User: A tryptophan stands out on this target, sitting in a strand near the end of the chain with acidic residues around it. The target is the Regulator of ribonuclease activity B domain-containing protein from Caryophanon, perhaps only one domain of it, and the binder is a 66-residue minibinder.
Target: MTTFPQDEDGLVLQELADEGVDFNVLHDIDFFVGAPSEKAANDIKAAIEEADFSAEVAFDEEVNDWTVFVYVSAHLDYDILKEIQETLDALAKPYDGFSDGWAVLLPEQE
Starting design: EERFRATFGFPSSQEDNAEIKEILEEGRELIAKSKSMKPKERRLYIRKVLYRTRRKIRLALRAEAQ

A model of the two together, with the target as the first chain:
């Protein structure tokens, strides 16, 4: 029963599988893209939206930091997650940005 | 009544680091306290908590690497 590689993303996916998360449905997955400035964040957002992703620029007053939230409805699939992160990293790189991981909101079915 | 189970995108083995464990516990507590919020406001709030928690962990890991 080999399910996922043993890197950071694979370990997270294995834990979700162990918790009984349904991998056969679409989930709302948040991807994060770090940006060095407000201008970079807005340029990254525009590039991301041109690639048909939904994105929003955010500023965190606590850490004084710019990021782009990217909202994707997708299956929790290792290859899909890696491909999206690679695409976002490539879109951000011209503006000194970088892909900064992902998180998922899982509504409980109770 | 809406409930959310959130992953912060880090494997649970990161909790072997006490600083990271405290950051994760703070994030989980903030999400739990949000149960009284209106559903749409809560979802946006949880996304912000997910981001901030991940950012704090990234900053902690970056400081260790230096």
């Amino acid at each position: 029963m080999t399910t996922f590689p043993q890197d950071e993303d694979g370990l997270v996916l294995q834990e979700l599988a162990d918790e009984g998360v349904d991998f056969n449905v679409l989930h709302d997955i948040d991807f994060f893209v770090g940006a060095p400035s407000e201008k970079a964040a807005n340029d990254i957002k525009a590039a991301i939206e041109e690639a048909d992703f939904s994105a929003e620029v955010a500023f965190d007053e606590e850490v004084n930091d710019w990021t782009v939230f990217v909202y994707v409805s997708a299956h929790l699939d290792y290859d899909i997650l890696k491909e999206i992160q690679e695409t976002l990293d490539a879109l951000a790189k011209p503006y000194d940005g970088f892909s900064d991981g992902w998180a998922v909101l899982l509504p409980e079915q109770e | 009544e809406e409930r959310f189970r959130a992953t912060f995108g880090f494997p649970s083995s990161q909790e072997d680091n006490a600083e990271i464990k405290e950051i994760l516990e703070e994030g989980r507590e903030l999400i739990a306290k949000s149960k009284s919020m209106k559903p749409k406001e809560r979802r946006l709030y949880i996304r912000k908590v997910l981001y901030r928690t991940r950012r704090k962990i990234r900053l902690a890991l970056r400081a260790e690497a230096q």
How does the starting design sit on it?

Reply: A model computed both the structures and the outcomes we'll discuss; they are likely, but nobody has verified them in the lab. In the starting pose, the binder's first strand runs along the target strand that holds Trp102, with backbone hydrogen bonds from Thr7 to Val104 and Arg5 to Leu106. Pro11 and Ser12 meet a target helix at Glu8, Leu11, Val12 and Glu15. The binder's third helix lays a row of arginines over target acids: Arg47 on Asp30, Arg52 on Asp60 and Glu62, Arg55 on Asp65. Arg54 reaches Phe32, Gly101 and the backbone of Asp100.

User: Claim: the p.Phe4Tyr/p.Thr7Val/p.Leu44Phe variant and the parent bind the target about equally. True or false?

Reply: False; the variant is predicted to bind far better, and it becomes the parent. Thr7 touches only Val104, while Val7 reaches Leu16, Trp102, Val104 and Leu106 and keeps the backbone bond. Tyr4 moves from Pro107 to Leu105, and Phe44 gains Glu56 and Phe69 where Leu44 had no steady contact. Added greasy and aromatic surface probably helps, but the round doesn't show which mutation matters most.

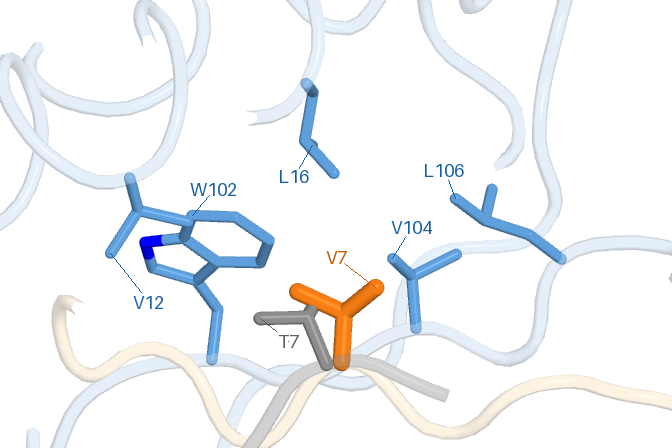
Close-up of p.Thr7Val, with the old side chain in gray, the new one in orange and target residues Val12, Leu16, Trp102, Val104 and Leu106 in blue. These views use one predicted model apiece and draw its polar contacts as dashes; the description keeps to bonds found in a majority of the models.

User: Does p.Lys33Ala/p.Arg54Met/p.Arg55Lys strengthen how the binder holds onto the target?

Reply: No, binding is predicted to get much weaker, so the parent stands. In the parent, Arg54's side chain hydrogen-bonds to the backbone of Asp100 and Trp102. Met54 still lies against Phe32, Gly101 and Trp102 but loses those bonds, plausibly because its side chain is much less polar. Lys55 keeps the salt bridge to Asp65 and adds one to Asp100, and position 33 touches nothing before or after. The three effects can't be separated here.

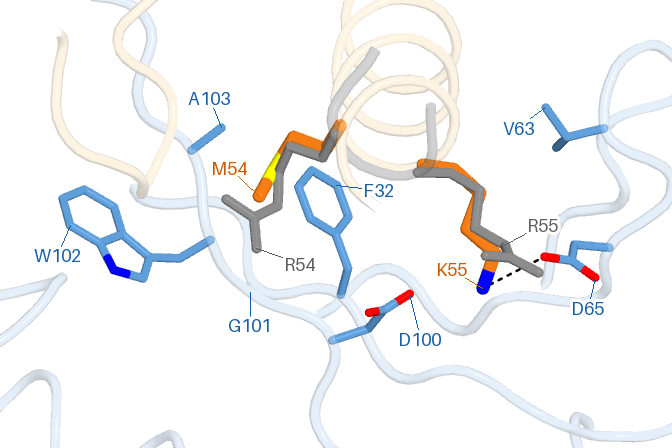
Close-up of p.Arg54Met and p.Arg55Lys beside target residues Phe32, Val63, Asp65, Asp100, Gly101 and Trp102.

User: Evaluate p.Arg3Asn/p.Arg54Met/p.Arg55Lys: better binder, worse binder, or equivalent?

Reply: Worse binder, by prediction, so the parent is unchanged. Asn3 keeps the backbone bond to Glu108. Met54 again gives up the hydrogen bonds to Asp100 and Trp102, and Lys55 still pairs with Asp65. Elsewhere, Arg43 loses its salt bridge to Asp30. Losing polar and charged contacts may explain the drop, but the contacts don't say why it is milder than in the previous round.

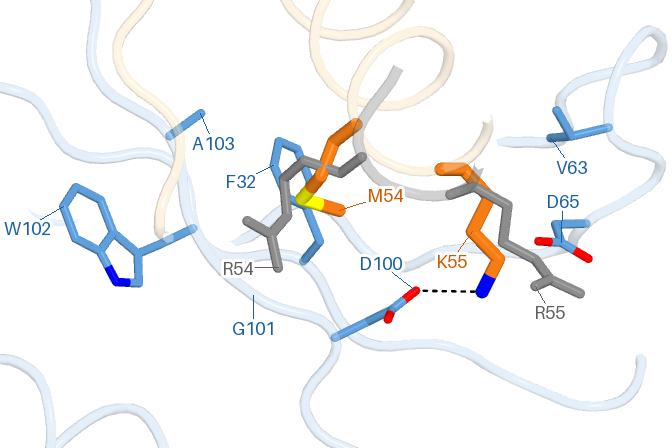
Close-up of p.Arg54Met and p.Arg55Lys, here made alongside p.Arg3Asn, near target residues Phe32, Val63, Asp65, Asp100 and Gly101.

User: Does p.Ile31Val, in the second helix, confer improved recognition of the target?

Reply: No; predicted recognition is essentially unaffected, and the parent keeps Ile31. That residue has no steady contact with the target, and Val31 only grazes Leu105. Both side chains are greasy and similar in size, so a small effect seems reasonable.

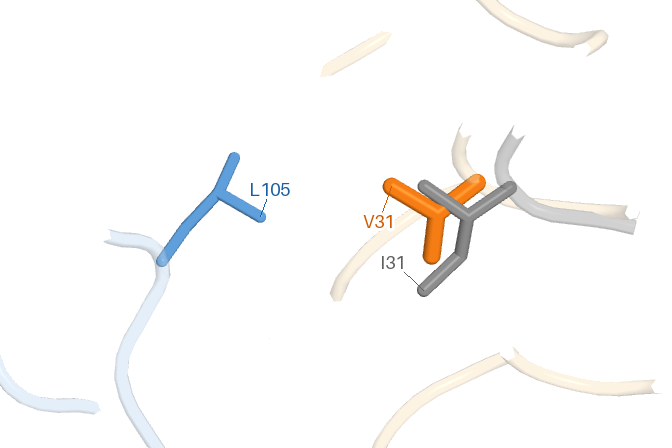
Close-up of p.Ile31Val with target residue Leu105.

User: How's binding affected by p.Arg54Met on its own?

Reply: Negatively, and the predicted loss is large; Arg54 stays. This round isolates the mutation. Met54 keeps Phe32 and Gly101 and touches Trp102, yet the hydrogen bonds to the backbone of Asp100 and Trp102 are gone. New bonds appear, from Gly9 to Trp102 and from Arg55 to Asp100, while Arg43 loses Asp30 and Ile46 loses Leu105. The likely reason is that greasy contact doesn't replace arginine's polar grip.

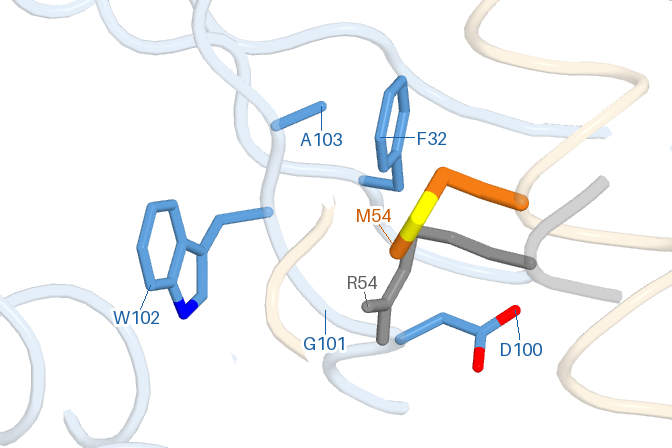
Close-up of p.Arg54Met with target residues Phe32, Asp100, Gly101, Trp102 and Ala103.

User: Does p.Ala18Pro/p.Lys40Gly/p.Arg54Met leave the binding affinity of the binder intact?

Reply: No, predicted affinity drops sharply, and the parent remains. Positions 18 and 40 have no steady target contact in either version. Met54 loses the same hydrogen bonds as before, and Arg58's new contact with Asp100 doesn't rescue the design. The loss at position 54 probably accounts for much of this, given its effect alone; whether proline or glycine adds harm is unclear.

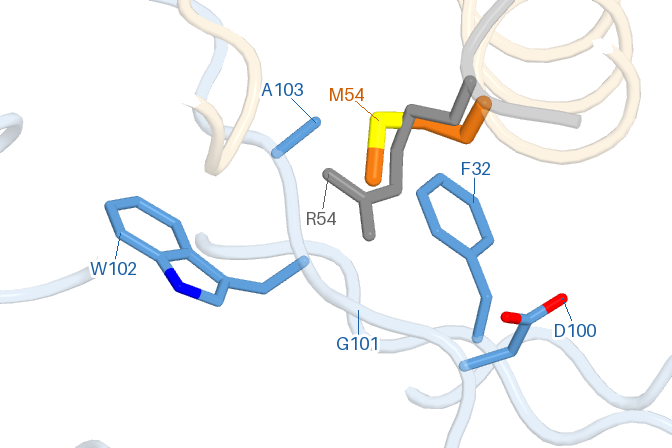
Close-up of p.Arg54Met, here made alongside p.Ala18Pro and p.Lys40Gly, with target residues Phe32, Asp100, Gly101 and Trp102.

User: Claim: the p.Arg47Glu/p.Tyr51Ile/p.Arg55Gln variant and the parent bind the target about equally. True or false?

Reply: False; the variant is predicted to bind far worse, and none of it is kept. Arg47 forms a salt bridge with Asp30, whereas Glu47 sets a negative charge near that acid, which probably repels it. Tyr51 hydrogen-bonds to Asp65 and Thr67; Ile51 keeps only greasy contacts with Phe32, Thr67 and Phe69. Gln55 swaps the salt bridge to Asp65 for a hydrogen bond to Thr67. The blame can't be divided among the three.

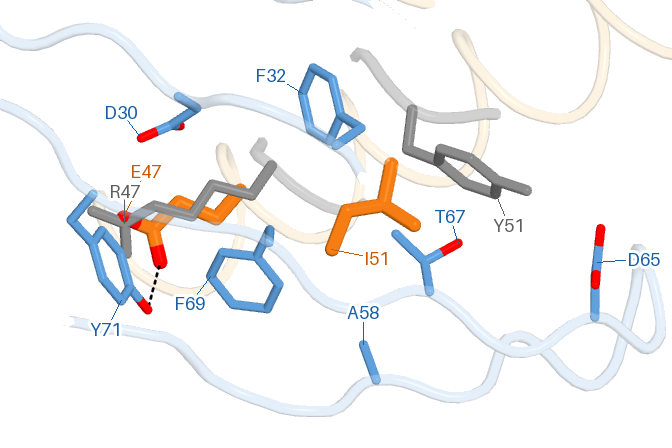
Close-up of p.Arg47Glu and p.Tyr51Ile with target residues Asp30, Phe32, Asp65, Thr67, Phe69 and Tyr71.

User: Does p.Arg3Ala/p.Phe8His/p.Arg52Tyr strengthen how the binder holds onto the target?

Reply: No, binding is expected to get much weaker, and the parent holds. The model can't place this variant reliably, so its new contacts can't be read. In the parent, Arg3 makes a backbone bond to Glu108, Phe8 only brushes Trp102 and Ala103, and Arg52 forms salt bridges with Asp60 and Glu62. Tyr52 has no positive charge to offer those acids, which may be part of the problem.

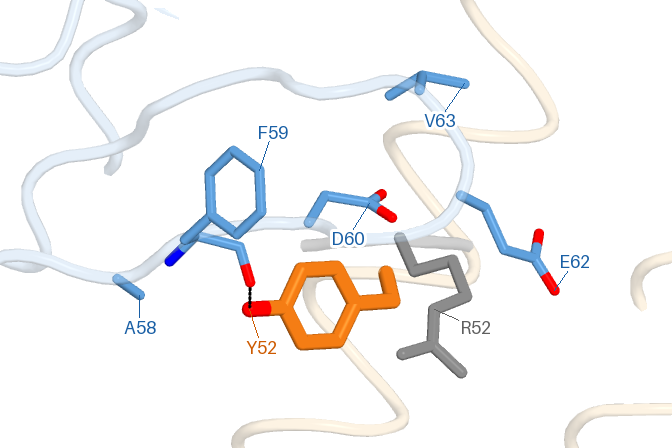
Close-up of p.Arg52Tyr with target residues Ala58, Phe59, Asp60, Glu62 and Val63.

User: Evaluate p.Lys38Pro, in the loop before the third helix: better binder, worse binder, or equivalent?

Reply: Equivalent, according to the prediction, and the parent keeps Lys38. Neither lysine nor proline makes steady contact with the target, so there is probably little at the interface for this mutation to disturb.

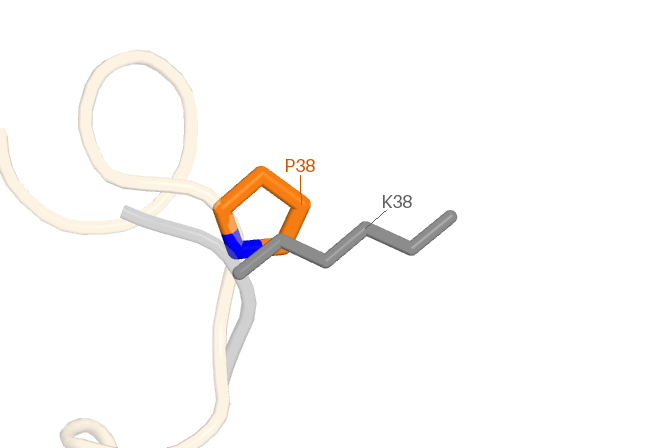
Close-up of p.Lys38Pro, with no target residue close enough to be drawn.

User: Does p.Pro11Ser/p.Arg47Glu/p.Arg54Tyr confer improved recognition of the target?

Reply: No, recognition is predicted to worsen greatly, and the parent carries on. The variant has no dependable placement on the target. What is at stake is clear from the parent: Pro11 against Glu8 and Leu11, Arg47 paired with Asp30, and Arg54 bonded to the backbone of Asp100 and Trp102. Reversing the charge opposite Asp30 is a likely contributor, though the round doesn't isolate it.

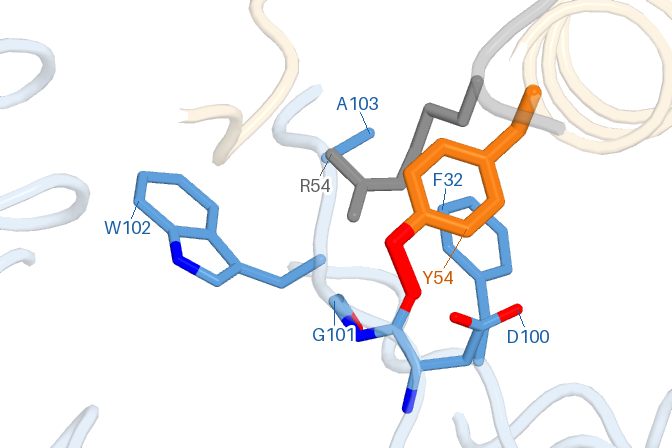
Close-up of p.Arg54Tyr with target residues Phe32, Asp100, Gly101, Trp102 and Ala103.

User: How's binding affected by p.Arg5Lys/p.Ser12Asn/p.Arg55Lys?

Reply: Negatively, with a large predicted loss, so the parent is retained. Arg5 has a salt bridge to Glu19 and a backbone bond to Leu106; Lys5 has neither. Ser12 bonds to Glu15 through both backbone and side chain, and Asn12 makes no steady contact. Val7 also loses its backbone bond to Val104, while Lys55 still pairs with Asp65. Losing the strand's bonds probably loosens that side of the interface, though no single mutation can be blamed.

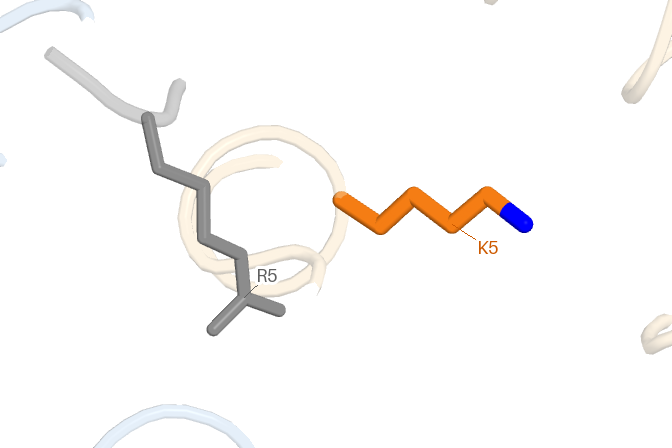
Close-up of p.Arg5Lys, with the old binder laid onto the new pose and no target residue close enough to be drawn.

User: Does p.Ala6Val/p.Arg43Met/p.Arg54Tyr leave the binding affinity of the binder intact?

Reply: No, predicted affinity drops a long way, and the parent is kept. Again the modelled placement is too uncertain to read new contacts. In the parent, Ala6 lightly meets Val104 and Leu105, Arg43 pairs with Asp30 and touches Leu105, and Arg54 holds the backbone near Trp102. Met43 can't supply the positive charge that Asp30 had, a plausible but unisolated cause.

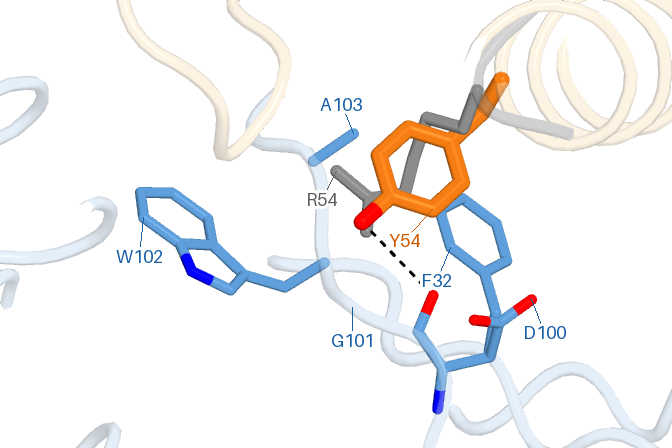
Close-up of p.Arg54Tyr, here made alongside p.Ala6Val and p.Arg43Met, with target residues Phe32, Asp100, Gly101, Trp102 and Ala103.

User: Claim: the p.Glu1Ser variant and the parent bind the target about equally. True or false?

Reply: False; the variant is predicted to bind better, and Ser1 joins the parent. Neither Glu1 nor Ser1 makes a steady contact, so the contacts don't explain the gain. One possibility is that removing a negative charge eases repulsion from the acidic end of the target, at Glu108 and Glu110.

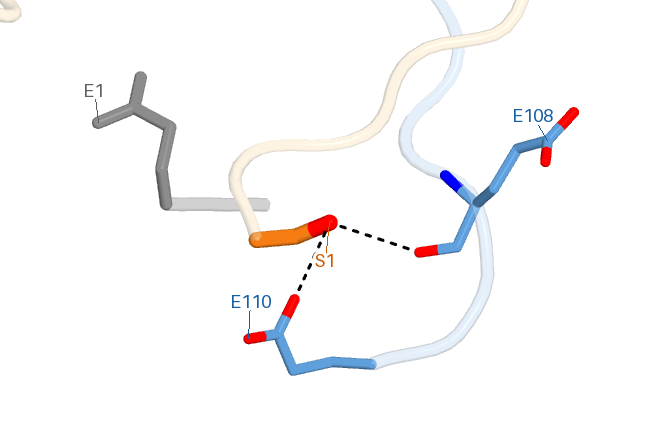
Close-up of p.Glu1Ser with target residues Glu108 and Glu110.

User: Does p.Phe10Tyr/p.Arg47Ser/p.Leu50Ile strengthen how the binder holds onto the target?

Reply: No, binding is predicted to get weaker, and the parent, now with Ser1, stays. Tyr10 still rests against Glu8, and Ile50 keeps Ala103 while adding Phe32. Ser47 hydrogen-bonds to Asp30 but loses the salt bridge and the contact with Tyr71. Trading a charged partner for a small neutral one may be the cost, though the mutations came together.

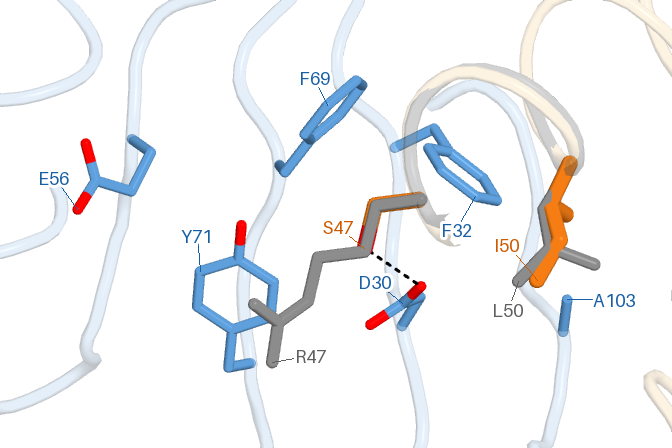
Close-up of p.Arg47Ser and p.Leu50Ile with target residues Asp30, Phe32, Phe69, Tyr71 and Ala103.

User: Evaluate p.Arg54Met on this newer parent: better binder, worse binder, or equivalent?

Reply: Worse binder, again by a large predicted margin, so Arg54 stays. Met54 keeps Phe32 and Gly101 but not the hydrogen bonds to the backbone of Asp100 and Trp102. With Ser1 in place the result is the same as before, which supports the idea that arginine's polar reach matters here.

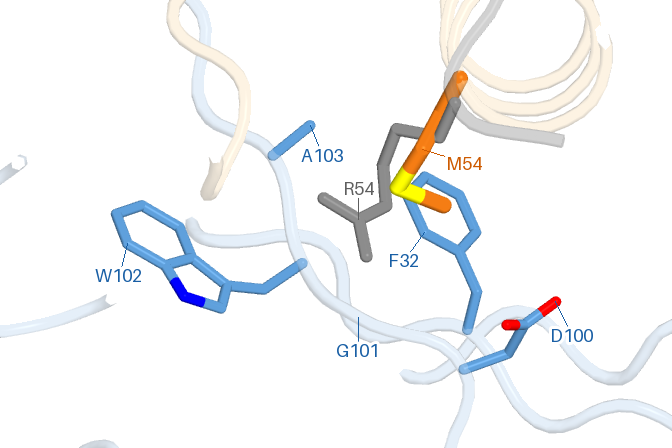
Close-up of p.Arg54Met on the parent carrying Ser1, with target residues Phe32, Asp100, Gly101 and Trp102.

User: Does p.Arg55Lys, alone, confer improved recognition of the target?

Reply: No, recognition is predicted to worsen greatly, and Arg55 is kept. Lys55 still touches Val63 and still forms the salt bridge to Asp65, so the listed contacts don't explain the loss. The charge is retained, which suggests that charge alone isn't enough at this position.

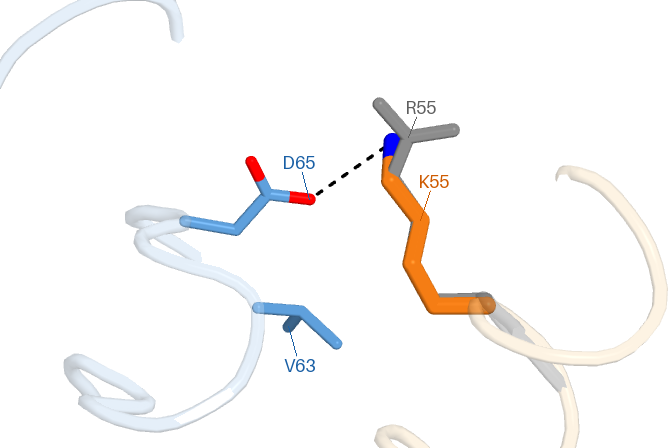
Close-up of p.Arg55Lys with target residues Val63 and Asp65.

User: Which design is best at the end, and what does this target want from a binder?

Reply: The best design is the starting one plus p.Glu1Ser/p.Phe4Tyr/p.Thr7Val/p.Leu44Phe, and it is predicted to bind far better than the start.
Final design: SERYRAVFGFPSSQEDNAEIKEILEEGRELIAKSKSMKPKERRFYIRKVLYRTRRKIRLALRAEAQ

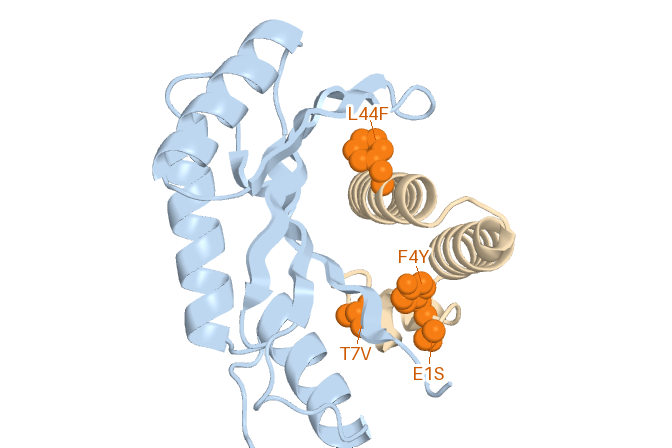
The whole final complex, with the target in pale blue, the binder in pale orange and the side chains that differ from the start as orange spheres.

The predictions favor arginines on the third helix, facing the target's acids. The firmest lessons are at positions 54 and 55: methionine at 54 and lysine at 55 each cost a lot on their own. Arg47, opposite Asp30, also looks valuable; glutamate and serine there appear only in weaker variants, always with other mutations. Arg52 and Tyr51 probably matter too, with the same caveat.

On the first strand, keep the backbone bonds to Val104 and Leu106, and favor a greasy residue such as Val7 beside Trp102. Tyr4 and Phe44 arrived with Val7, so their shares are unknown. Arg5 and Ser12 are best left alone, though their replacements were only modelled together.

Avoid placing negative charge against the target's acids, or trading arginine's polar contacts for purely greasy ones. Positions 31 and 38 tolerate the modest changes modelled there. Position 1 is a reminder that a residue without steady contacts can still shift the prediction.